The target is a bacterial peptidase S24/S26A/S26B/S26C domain-containing protein.

Target sequence: MPQKKIIPIIPHNEGPEIADETTACSSAEPYALMVLGDSMLPEFEEGEIIIIEPEGLAHNGSYVVAWHKDEYIFRQLVQHSDRWYLKPLNDLYPTDEVPGLEVVKGVITQKKKPGKRSSMKSY

Starting nanobody, numbered sequentially: EVQLQASGGGLVQAGGSLRLSCAASGRTSGLTAMAWFRQAPGKEREFVTAIFWKDGSTSYTDSVKGRFTISRDNAKNTVYLEMNSLKPEDTAVYYCATGEYISGITFPPEEFYDYWGQGTQVTVSS

Every structure and binding outcome here comes from prediction, and none has been measured.

Should G104P, T106V, F107A and P108A be made together in CDR3, recognition of the target is predicted to improve. Position 104 gives up its faint contacts with target P11 and E14, V106 begins to brush target A32 and L33, and positions 107 and 108 have no lasting contact before or after. The nanobody also settles differently, perhaps because moving a proline reshapes the loop. No single substitution can take the credit, and all four go into the new parent.

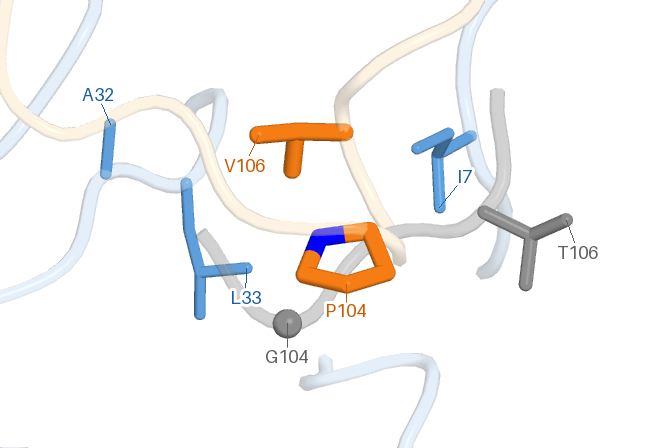
T106V and G104P near target I7, A32 and L33, with the old binder overlaid on the new pose, old side chains in gray, new ones in orange and target residues in blue. The close-ups each come from a single predicted structure, whose polar contacts are dashed; the text counts only contacts that most of the models share.

Model output for Y101W, S103E, I105V and V106P, all in CDR3: severely impaired binding. No reliable bound arrangement emerges. In the parent, Y101 lies against target P30, Y31, A32 and I51, and hydrogen bonds to Q110 and the A32 backbone, while the other three positions contribute little direct contact. A bulkier ring lacking the hydroxyl is a plausible culprit, but so is a new proline in the loop. The parent stays.

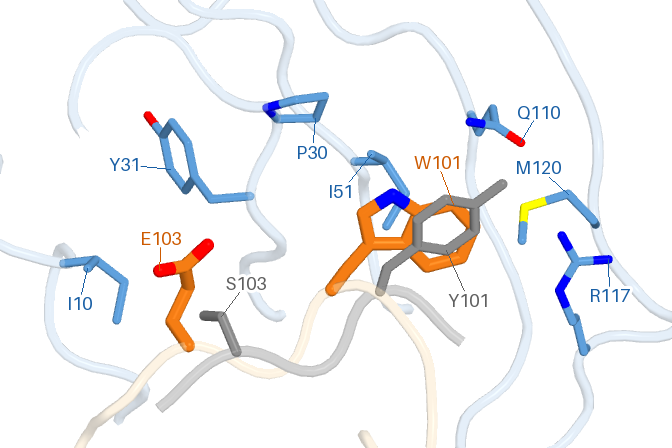
Y101W and S103E, with target residues including P30, Y31, I51 and Q110.

As long as I105L is included, the binder is expected to outbind the parent. The isoleucine only grazes target I7 and L33, whereas the leucine nestles against target A19 and T23 as the nanobody repositions. Moving the side chain's branch point away from the backbone may allow a better hydrophobic fit. L105 is carried forward.

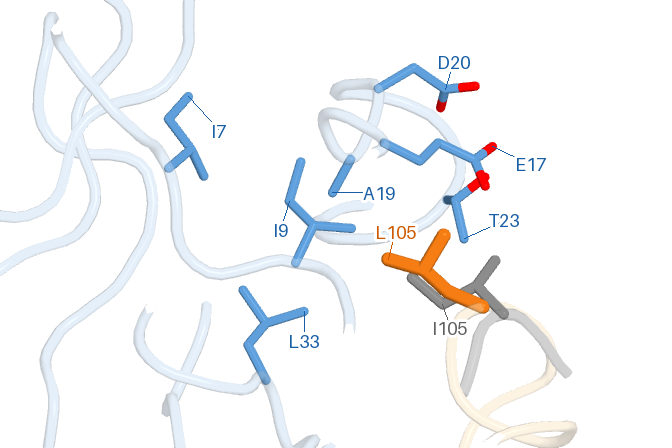
I105L among target I7, A19, T23 and L33.

If P109Y is introduced in CDR3, the predicted verdict for binding is improvement. Neither residue holds a consistent contact with the target, so contacts don't explain the gain. The binding orientation changes, and removing proline's backbone constraint might help the loop settle. Y109 joins the parent.

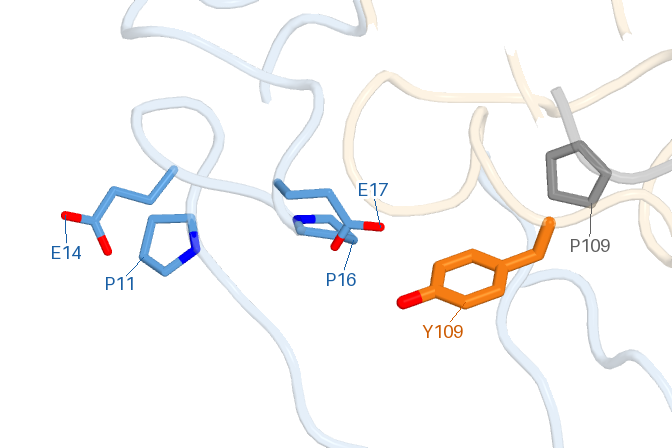
P109Y with target P11, E14, P16 and E17.

Should P104A be made, predicted recognition continues essentially unaltered. Neither side chain engages the target, although the nanobody sits somewhat differently. The proline ring seems dispensable here, but with nothing gained the parent keeps it.

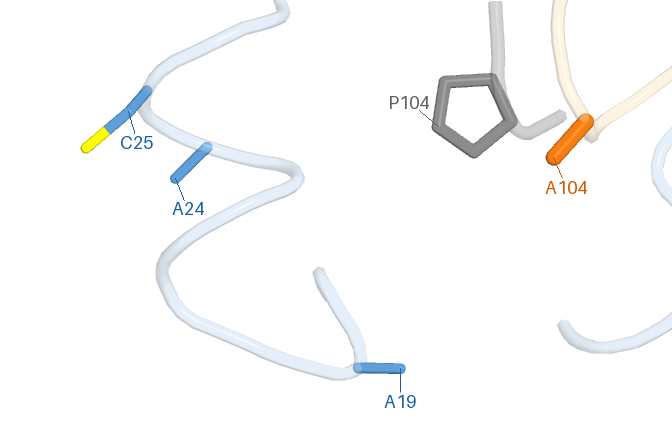
P104A with target A19, A24 and C25.

Model output for A108L: about the same binding. The nanobody moves, but the larger hydrophobic side chain finds no lasting partner on the target, just as alanine found none. A108 stays.

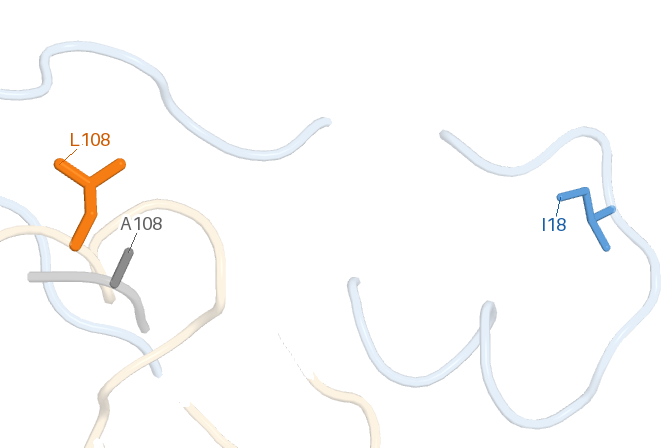
A108L with target I18.

With A108E included, the binder is expected to track the parent closely. Glutamate also stays clear of stable contact. Small, greasy and charged residues fare alike here, suggesting that this side chain lies outside the working interface. The parent is unchanged.

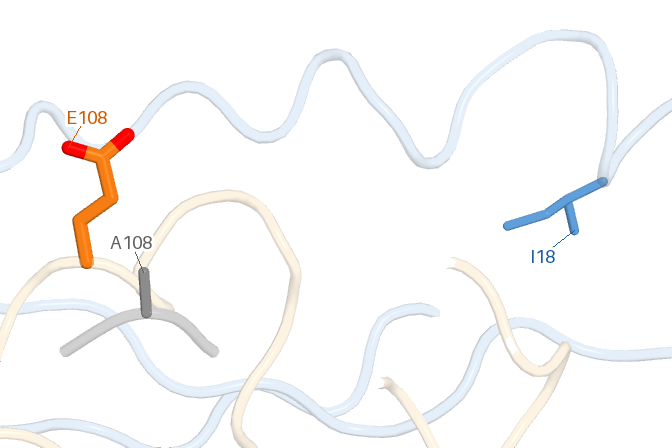
A108E with target I18.

If L105M is introduced, the computed verdict is no real change. In the current parent, L105 only skims target P8, E14 and L33. Methionine rests against target P8 and P11 in an adjusted pose, yet the closer contact brings no advantage. Either flexible hydrophobic residue apparently serves, and leucine is retained.

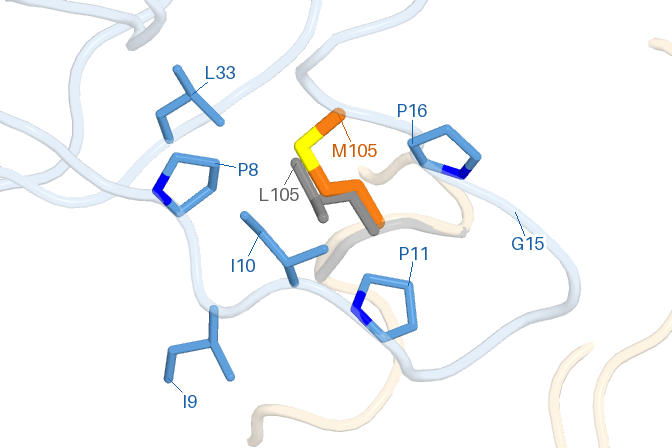
L105M among target P8, P11 and L33.

Should P104V be made, recognition is predicted to hold steady. Valine, like proline, forms no persistent target contact, so its branched shape seems to have little to help or hinder. P104 remains.

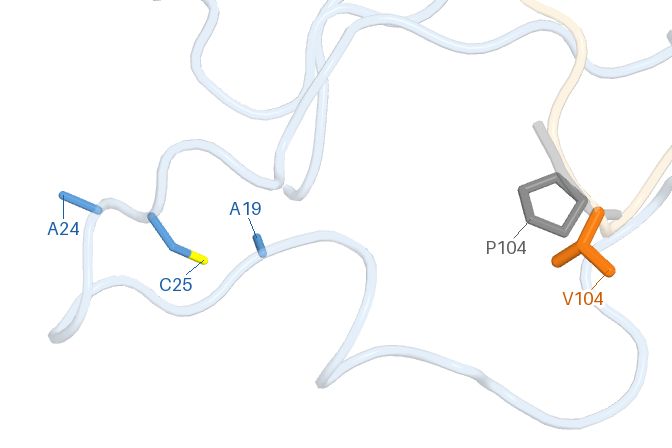
P104V with target A19, A24 and C25.

Model output for F52Q and D55Y in CDR2, together with E100Q and V106Y in CDR3: greatly impaired binding. Position 52 remains out of contact, while Y55 presses more closely on target T23 and Y106 leans on target P8 and L33. However, the salt bridge from E100 to target R117 becomes a neutral hydrogen bond. As the nanobody shifts, its E111 also loses a backbone hydrogen bond to target G115, and its F112 leaves target M34. These losses probably outweigh the added packing, though the blame can't be assigned to one substitution. None is kept.

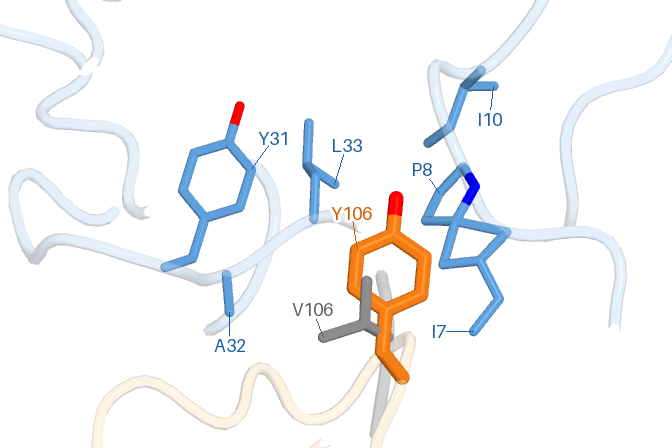
V106Y with target P8, Y31, A32 and L33.

With L105I, V106T, A107F and A108P included, the binder is expected to underperform the parent by a wide margin. This restores the starting residues at all four positions. I105 now fits against target I7 and P11, T106 lightly touches target I7 and A32, and positions 107 and 108 still have no lasting partners. Those contacts hardly account for such a drop, so loop shape may be responsible. Evidently P104 and Y109 are not enough without the current residues at 105–108 as a group, and the parent stands.

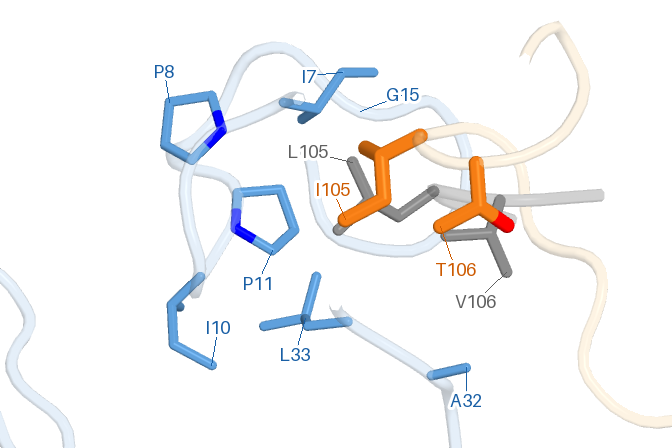
L105I and V106T with target I7, P11, A32 and L33.

If Y101H is introduced, the predicted verdict is impairment. Histidine preserves the packing with target P30, Y31 and I51 and the backbone hydrogen bond to A32. It loses the packing against A32 and the hydrogen bond to target Q110, and the pose changes. The smaller ring probably cannot both fill this site and reach Q110, so tyrosine stays.

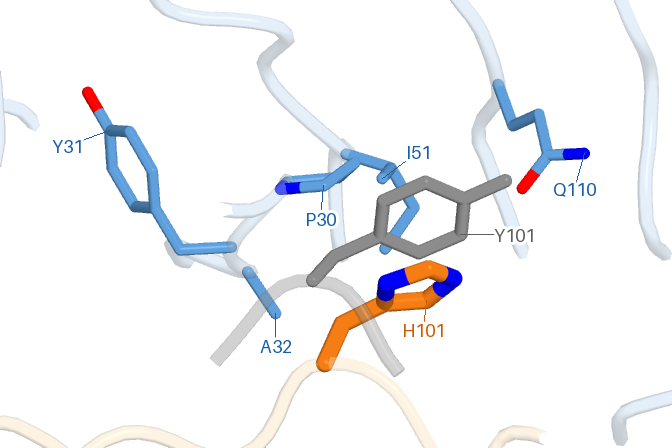
Y101H with target P30, Y31, A32, I51 and Q110.

Should E100W be made, recognition is predicted to deteriorate. Tryptophan lies against target R117 but cannot replace the salt bridge. The binder also loses the backbone hydrogen bond from its E111 to target G115, and the packing of its D114 against R117. Both designs that remove the charge at 100 lose that backbone bond, suggesting that glutamate helps hold this part of the interface together. E100 is retained.

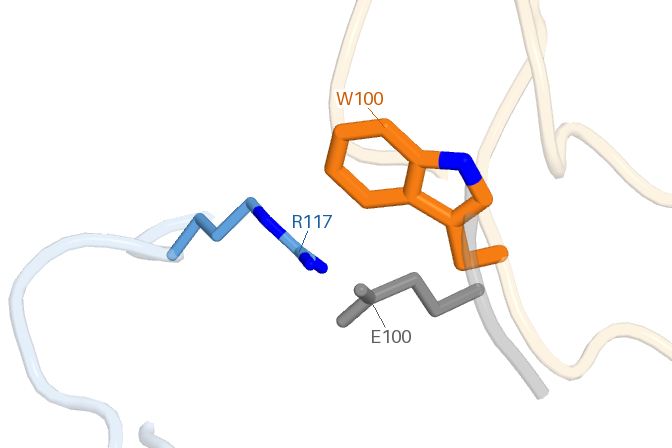
E100W with target R117.

Model output for F52M: essentially unaltered binding. Neither side chain at this CDR2 position makes sustained contact with the target, which likely explains why the aromatic ring isn't missed. The parent keeps F52.

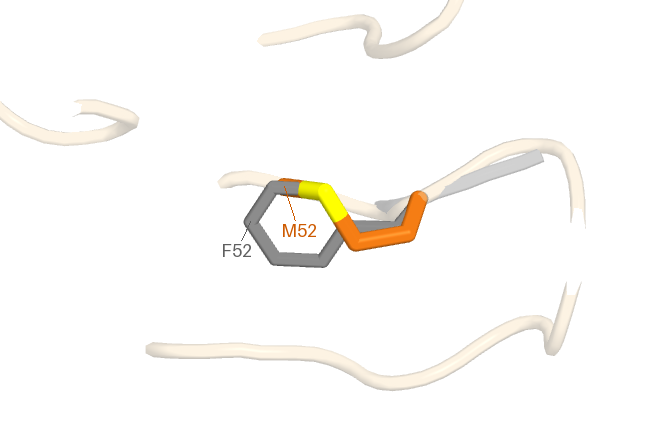
F52M with the old binder overlaid on the new pose and no target residue close enough to draw.

With P104M included, the binder is expected to perform much like the parent. The nanobody adjusts its position, but even this longer side chain gains no stable contact, in line with alanine and valine. P104 stays.

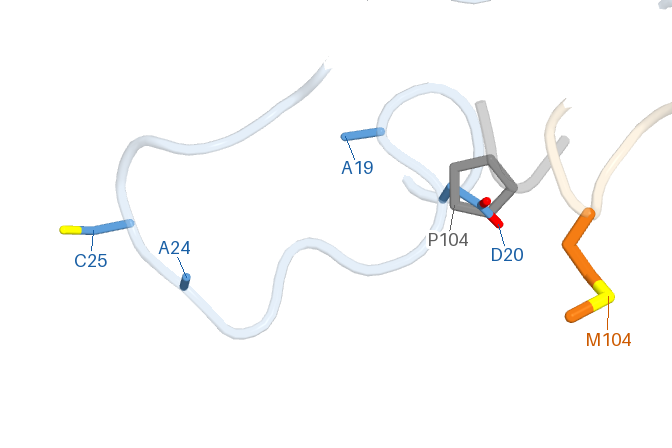
P104M with target A19, D20, A24 and C25.

The best design overall carries G104P, I105L, T106V, F107A, P108A and P109Y. It is predicted to bind far better than the starting nanobody, with a confidently modelled interface.

Final sequence: EVQLQASGGGLVQAGGSLRLSCAASGRTSGLTAMAWFRQAPGKEREFVTAIFWKDGSTSYTDSVKGRFTISRDNAKNTVYLEMNSLKPEDTAVYYCATGEYISPLVAAYEEFYDYWGQGTQVTVSS

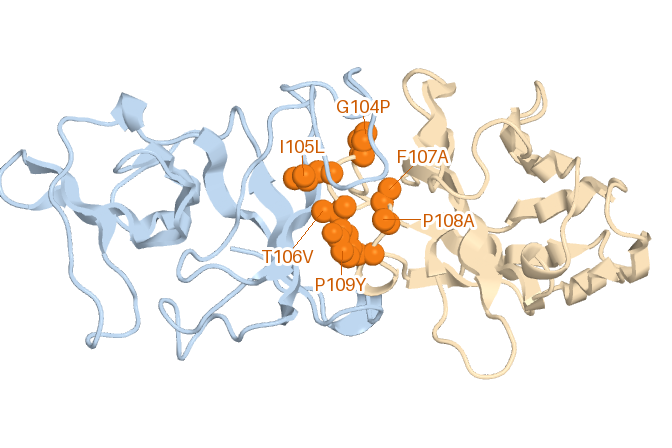
The final complex, with the target in pale blue, the binder in pale orange and side chains that differ from the start as orange spheres.

For this target, the predictions favor keeping the anchors present from the start. Binder position 101 wants tyrosine, which covers target P30, Y31, A32 and I51 and hydrogen bonds to Q110 and the A32 backbone. Position 100 wants an acidic side chain for target R117. Other anchors were never substituted, so their support is structural only: binder F112 fills the hydrophobic patch of target A32, L33, M34 and I49, binder E111 contacts target M34, P114 and the G115 backbone, and binder D114 and K54 form salt bridges with target K112 and E29, respectively.

The predicted gains come from CDR3 positions 104–109, which make few firm contacts and may act through loop shape. Favor leucine or methionine at 105, tyrosine over proline at 109, and V106, A107 and A108 as a set. Positions 52, 104 and 108 tolerate the single substitutions tried. Avoid restoring the original 105–108 stretch, shrinking Y101 to histidine, or trading the charge at 100 for extra packing.